Designing a minibinder against a Chloroflexota DUF503 protein

The target was a DUF503 domain-containing protein from Chloroflexota, possibly a single domain of it. The site lay mostly on beta strands, with a few loop residues, and the binder was an 84-residue helical miniprotein.

Target sequence: MVLGLLRIRLRFVAHSRKEKRALVKSVVERLRHRYNAAVSEAGDLDALDLTTIAIACLSSESAHADAQLQEIAGAVEGWRLDAEVIDIETELISV

Starting binder: SEEVIRGAAAILLDFVIIEAAAEKLSLEELVEKYSEEEAEEKFEKIAEEIAEENGGDEKFDEILKEAKKLALKVFKKLKERLNQ

The two are predicted to dock like this:
């Protein structure tokens, strides 16, 4: 069993906290809808122009976990967001 | 099925990921802060909230029961790896 962790840092323009929450919500909900994974905003909570999204999945094999994390990262990079992906970190933990 | 149980377990473990990021701790450092009993209480509370939102379906309750067991197993293994 493998715990896969993915952190994606996004930079964007928001003119209010309400506008930031809407962008983050749309990213989180799209990921939750498309993938069998836990998705949450997990960093840059006090920044108006940054967010860190954490994605977690459990898989039976490390190759499958890695492939899923790479697919998710690639999907976020390919989306037409009003946001820039500025960092991607992955970790696989055998459990 | 098994994939649904794994997904639910990942949601239960989400508190660890959120707390680690908020406190700027590694996952290993955060799991060291919580006892197994404290983690189990967190999983139970999150599972109760999910069950309330979903109306008490017997199939859903069984999925959450298995997900709690899996989440605790994962948490225990994370703690073991940190203490080696």
């Amino acid at each position: 069993m493998v715990l896969g962790l993915l952190r994606i840092r996004l930079r964007f323009v928001a003119h209010s906290r309400k506008e930031k929450r809407a962008l983050v919500k749309s990213v989180v909900e799209r990921l939750r809808h498309r993938y069998n994974a836990a998705v949450s905003e997990a960093g840059d909570l006090d920044a108006l122009d940054l967010t860190t999204i954490a994605i977690a999945c459990l898989s039976s094999e490390s190759a499958h976990a890695d492939a899923q994390l790479q697919e998710i990262a690639g999907a976020v990079e390919g989306w037409r967001l009003d946001a820039e992906v500025i960092d991607i970190e992955t970790e696989l933990i055998s459990v | 099925s098994e994939e649904v149980i794994r997904g639910a377990a990942a949601i239960l473990l989400d508190f660890v990921i959120i707390e680690a990021a908020a406190e700027k701790l590694s996952l290993e450092e955060l799991v060291e802060k919580y006892s197994e009993e404290e983690a189990e209480e967190k999983f139970e509370k999150i599972a109760e909230e999910i069950a309330e939102e979903n109306g008490g379906d017997e199939k859903f309750d069984e999925i959450l029961k298995e997900a709690k067991k899996l989440a605790l197993k994962v948490f225990k293994k994370l703690k073991e790896r940190l203490n080696q």

None of these binders was made or assayed, so every structure and binding effect here is a prediction.

At the start, binder helix 1 ran past target Asn36, Ala38, Ser40 and Ala42, while helix 4 lay against target Met1, Leu58 and Ile93 through Val95. Each round mutated the working design, meaning the best one so far, and was compared with it. Mutated positions always belong to the binder.

Round 1. Lys24→Gly was predicted to be detrimental to binding. This loop lysine had no steady target contact, yet the variant could not be docked with confidence. Glycine may have loosened the loop, but the contacts offered no explanation.

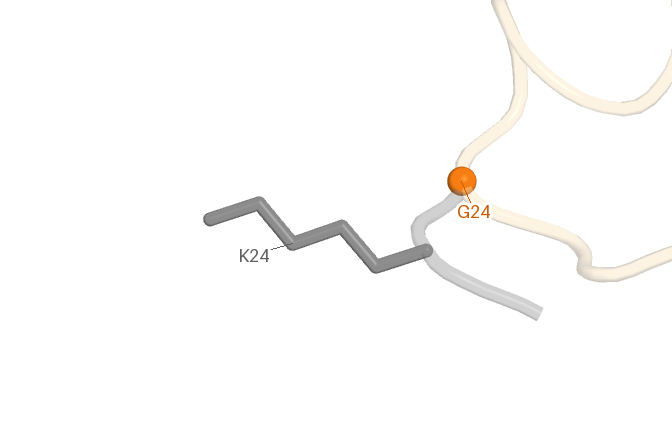
Lys24→Gly laid onto the earlier pose, with old side chains gray, new ones orange and target residues blue, though none is close enough to appear here. Dashes in these pictures mark polar contacts in a single prediction; the text follows the consensus of the predictions, so the two can differ.

Round 2. For Glu3→Asp, the computed call was worse. Glu3, early in helix 1, had made a backbone hydrogen bond to target Asn36, and the variant had no reliable pose. Aspartate keeps the charge but is shorter and less helix-friendly, which may have unsettled this end.

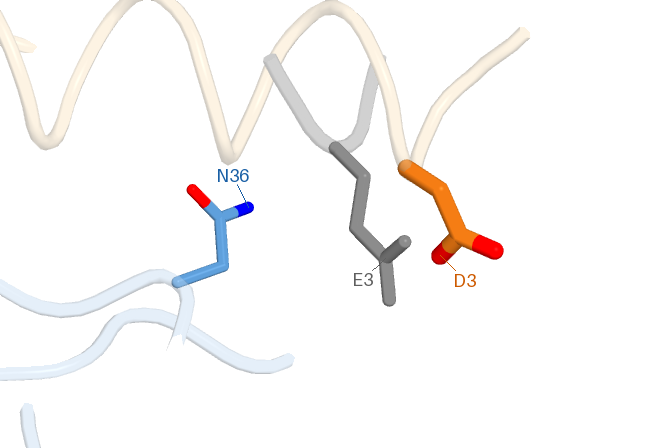
Glu3→Asp beside target Asn36.

Round 3. With Leu78→Met, predicted binding went down against the working design. Leu78 in helix 4 had rested on target Ile93 and Val95, and with methionine the placement became uncertain. Branched leucine may fit that greasy patch better than a flexible chain.

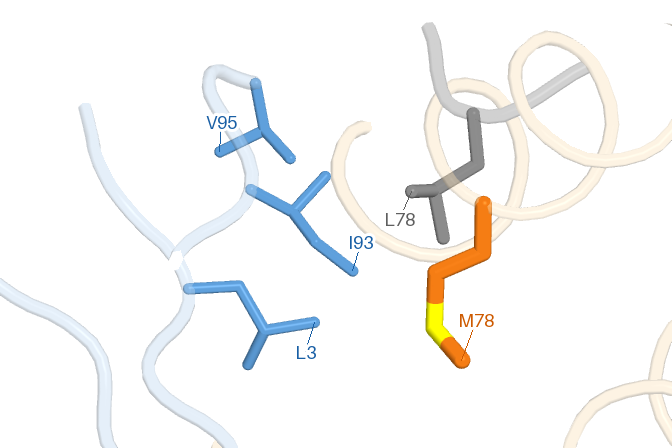
Leu78→Met with target Leu3, Ile93 and Val95.

Round 4. Leu27→Phe was expected to hurt binding. Leu27 in helix 2 had only grazed target Leu3, Leu5 and Ile93. No dependable complex emerged, perhaps because the ring was too bulky for the gap.

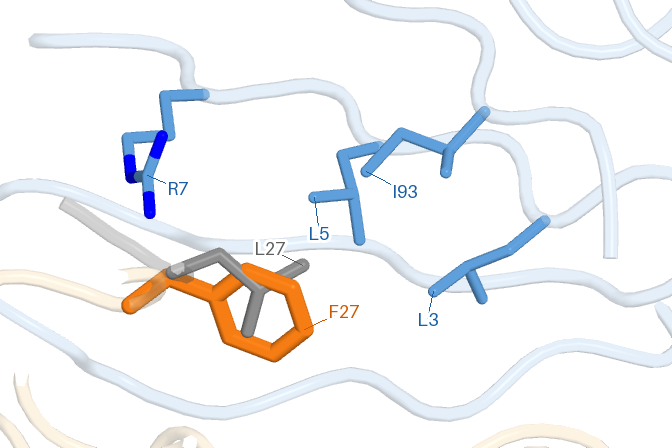
Leu27→Phe laid onto the earlier pose, near target Leu3, Leu5, Arg7 and Ile93.

Round 5. Val74→Met came out worse in the prediction. Val74 in helix 4 had sat against target Leu58 and Val95, and the variant's pose was uncertain. Methionine is also hydrophobic, so the trouble was more likely size or shape.

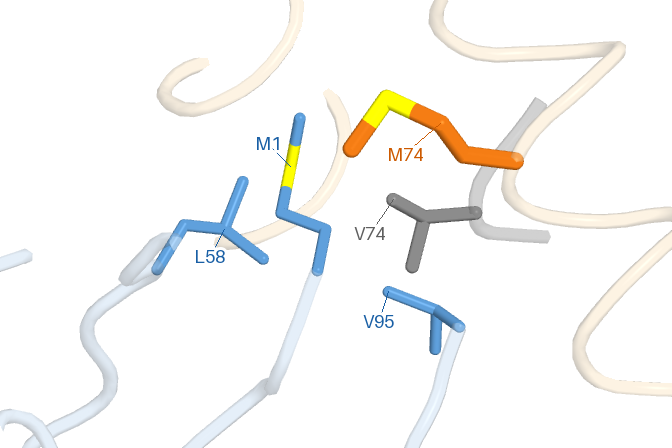
Val74→Met with target Met1, Leu58 and Val95.

Round 6. Arg6→Ala lowered modelled binding. The helix 1 arginine had lain across target Met1, Leu58 and Ser59, and the alanine variant found no convincing pose. Arginine's long stem can serve as a packing surface, which a methyl group probably could not replace.

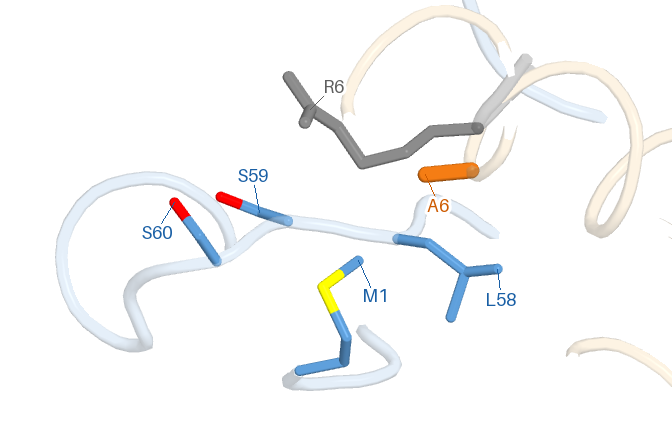
Arg6→Ala with target Met1, Leu58, Ser59 and Ser60.

Round 7. Glu3→Gln was predicted to weaken binding, again without a trustworthy pose. Glutamine keeps the length and drops the charge, the reverse of aspartate. Both features may have mattered, though a backbone bond to target Asn36 did not explain why.

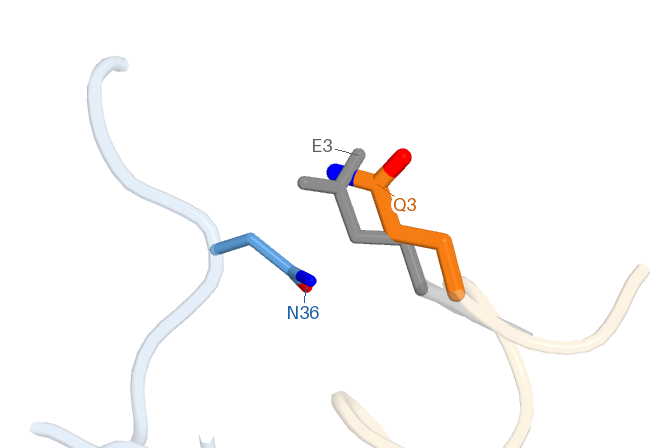
Glu3→Gln laid onto the earlier pose, beside target Asn36.

Round 8. For Arg6→Val, Glu28→Arg and Val74→Ile together, the computed verdict was worse, and the docking was uncertain. Arginine at 28 in helix 2 could have relieved the like-charge pairing with target Glu91. However, the other mutations altered side chains that had packed on target Leu58, so the effects could not be separated.

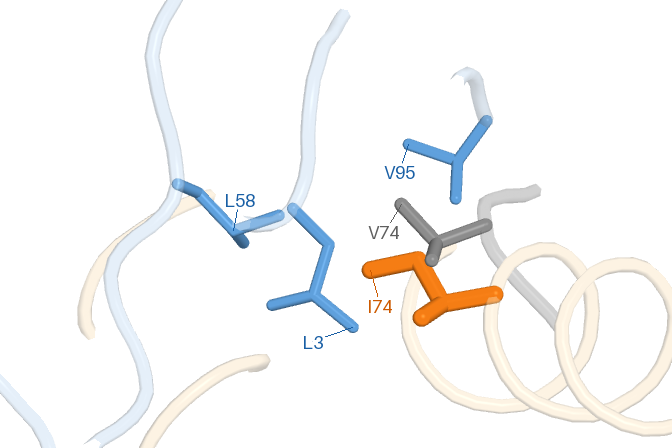
Val74→Ile with target Leu3, Leu58 and Val95.

Round 9. With Ile18→Glu, predicted binding fell. Ile18 in helix 1 had leaned on target Ser40, and the variant could not be placed reliably. Burying a carboxylate is costly, and nearby target Glu41 may have repelled it.

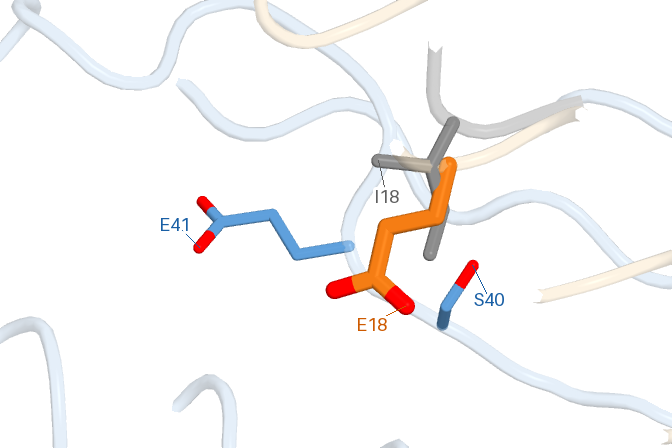
Ile18→Glu near target Ser40 and Glu41.

Round 10. Asp14→Met, Ile18→Val and Lys24→Gly were together predicted to benefit binding, and all were carried forward. Asp14 in helix 1 had touched target Ala38 and hydrogen-bonded to Ser40. Methionine gave up that bond but spread over target Ala38, Ser40, Ala54, Ile55 and Ala56. Position 18 shifted from target Ser40 to Ala42, and Gly24 made no steady contact. Binder Ile17 lost its packing on target Leu5, as did binder Ala21 on target Ala42. A flexible nonpolar chain plausibly suited this alanine-rich surface, but no variant isolated it, and Gly24 had fared worse alone.

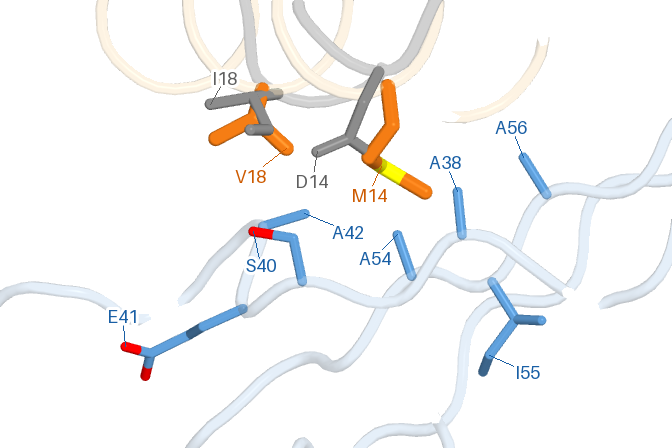
Asp14→Met and Ile18→Val with target Ala38, Ser40, Ala42, Ala54, Ile55 and Ala56.

Round 11. Leu70→Ala was called far worse by the prediction. Leu70 in helix 4 had covered target Met1 and Leu58, and without it no credible pose remained. Trimming it probably left a hole in the hydrophobic interface.

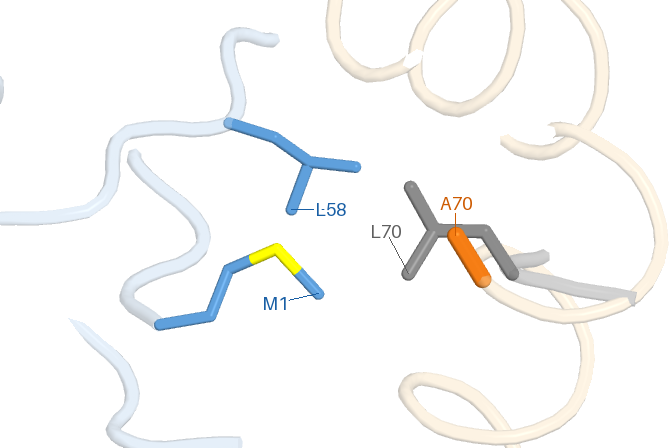
Leu70→Ala with target Met1 and Leu58.

Round 12. Glu3→Met, Val74→Leu and Arg81→Tyr sent modelled binding sharply down, leaving the placement in doubt. Glu3 by then only brushed target Asn36, but Val74 had packed on target Leu58 and Val95. Arg81 in helix 4 had lain against target Ser94 and hydrogen-bonded to its backbone. Disturbing both helix 4 contacts may have been costly, though no single mutation could be blamed.

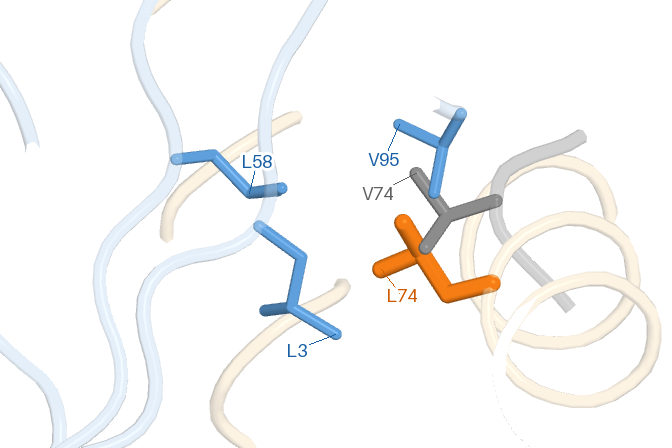
Val74→Leu with target Leu3, Leu58 and Val95.

Round 13. Arg6→Ile was expected to be detrimental to binding. Isoleucine kept the contact with target Leu58 but lost Met1 and Ser59. Binder Leu70 also came off target Met1, and binder Arg81 stopped packing on target Ser94. As with alanine, the likely shortfall was reach.

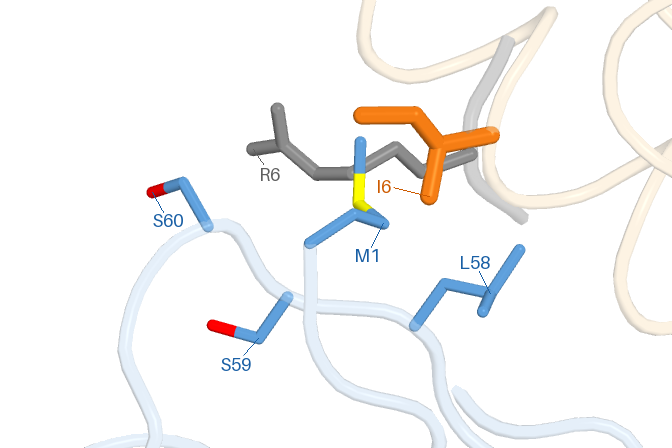
Arg6→Ile with target Met1, Leu58, Ser59 and Ser60.

Round 14. For Val18→Leu, the computed call was worse. Leucine kept valine's contact with target Ala42 and added Ala54, so touching more of the target did not help. The extra bulk may have crowded neighboring binder Met14, which already lay on target Ala54.

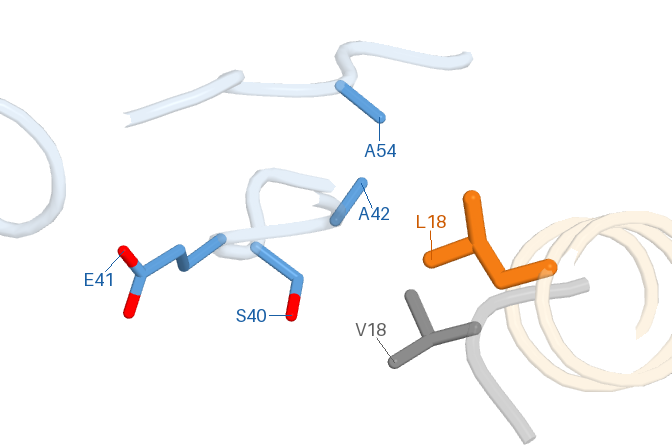
Val18→Leu with target Ser40, Glu41, Ala42 and Ala54.

Round 15. With Ala9→Pro, Ala22→Leu and Val74→Thr, predicted binding dropped steeply and no pose was convincing. In helix 1, Ala9 had just grazed target Leu58, and Ala22 target Leu45. Proline tends to break helices, and threonine would put a hydroxyl where valine had met target Leu58 and Val95. Any of the mutations could have contributed.

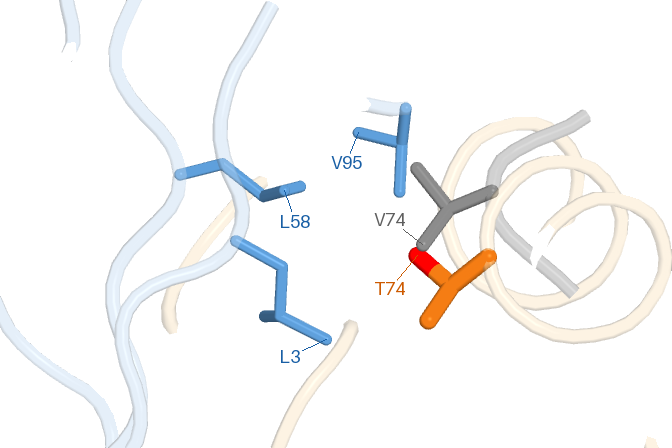
Val74→Thr laid onto the earlier pose, with target Leu3, Leu58 and Val95.

Round 16. Ala21→Val was predicted to help binding and joined the working design. This helix 1 alanine had scarcely reached target Ala42, whereas valine packed on both Ala42 and Arg7. Binder Met14 also picked up target Val39, and binder Ile17 regained target Leu5. The added methyl groups seemed to fill a gap and seat the helix better.

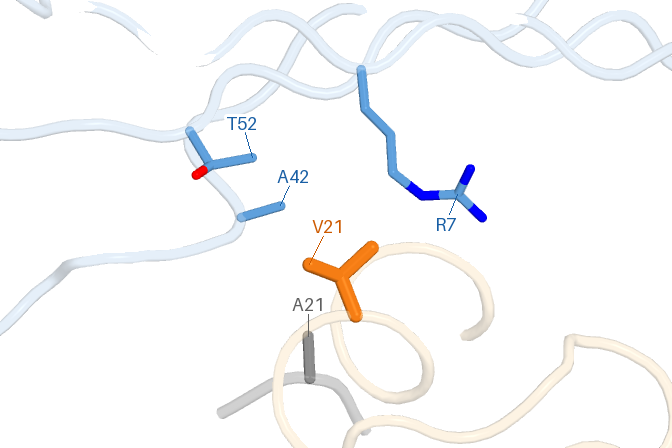
Ala21→Val with target Arg7, Ala42 and Thr52.

Round 17. Val16→Phe came out far better in the prediction and was kept. Neither side chain at this helix 1 position made steady contact with the target, so the interface did not explain the gain. The ring may have firmed up the binder's own fold, but that is a guess.

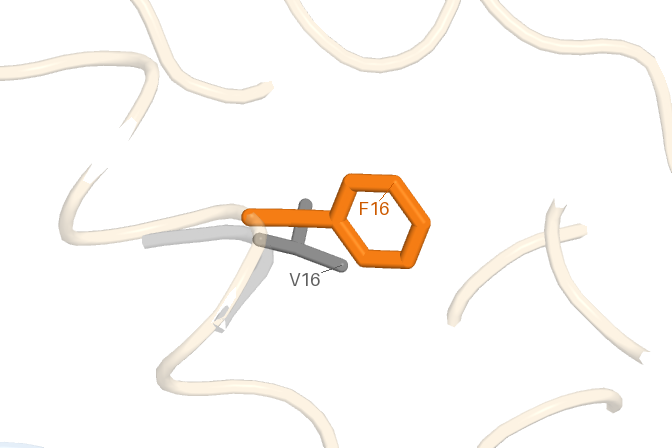
Val16→Phe, with no target residue close enough to be drawn.

Round 18. With Ile11→Lys, modelled binding stayed about level, and isoleucine was retained. Both side chains packed on target Ala38 from helix 1. Lysine's carbon stem presumably did the same job while its charge stayed in solvent.

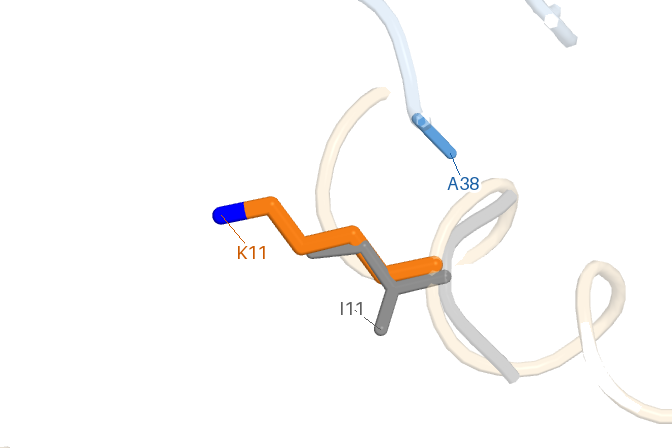
Ile11→Lys beside target Ala38.

Round 19. Ala9→His, Val18→Glu and Glu28→Met were predicted to be strongly detrimental, and the complex became uncertain. Histidine added bulk where alanine had skimmed target Leu58, and glutamate replaced a nonpolar contact with target Ala42, echoing round 9. Any benefit from removing the negative charge near target Glu91 could not be seen in this combination.

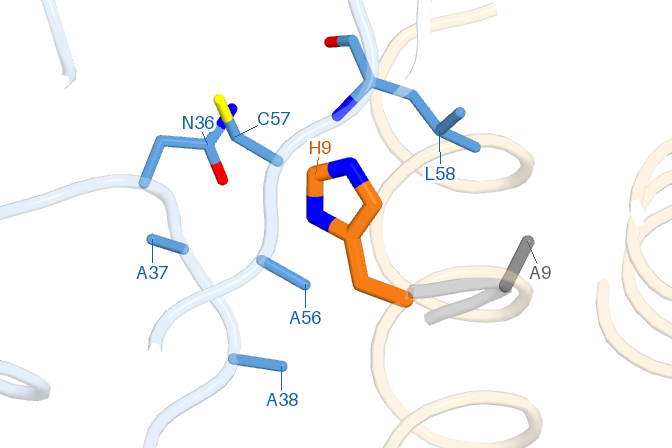
Ala9→His with target Asn36, Ala38, Ala56 and Leu58.

The best design overall came from round 17 and carried Asp14→Met, Val16→Phe, Ile18→Val, Ala21→Val and Lys24→Gly. It was predicted to bind far better than the start, with a confidently modelled interface.

Final binder: SEEVIRGAAAILLMFFIVEAVAEGLSLEELVEKYSEEEAEEKFEKIAEEIAEENGGDEKFDEILKEAKKLALKVFKKLKERLNQ

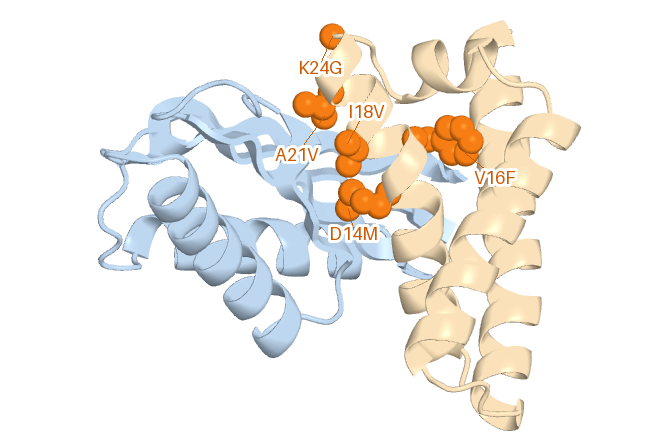
The whole final complex, with the target pale blue, the binder pale orange and side chains that differ from the start as orange spheres.

For this target, the predictions favored closely fitted nonpolar side chains on the strands. In binder helix 1, that meant flexible Met14 over target Ala38 through Ser40, Ala54 and Ile55, with compact valines at 18 and 21 around target Ala42. Binder Ile17 and Leu27 covered target Leu5. Position 6 preferred long arginine across target Leu58 and Ser59, while position 11 accepted isoleucine or lysine. Phe16 was strongly favored despite lying off the interface.

In helix 4, the predictions favored leaving things alone: Leu70 on target Met1 and Leu58, Val74 on Leu58 and Val95, and Leu78 on Ile93 and Val95. Binder Lys77 also rested on target Val95, and binder Arg81 hydrogen-bonded to the backbone of target Ser94.

The predictions disfavored shortening binder positions 6 or 70, glutamate or leucine at 18, phenylalanine at 27, methionine at 78, and every variant that replaced Glu3 or Val74. Binder Glu28 remained near target Glu91, and since it was never mutated alone, the value of relieving that like-charge pairing stayed unknown.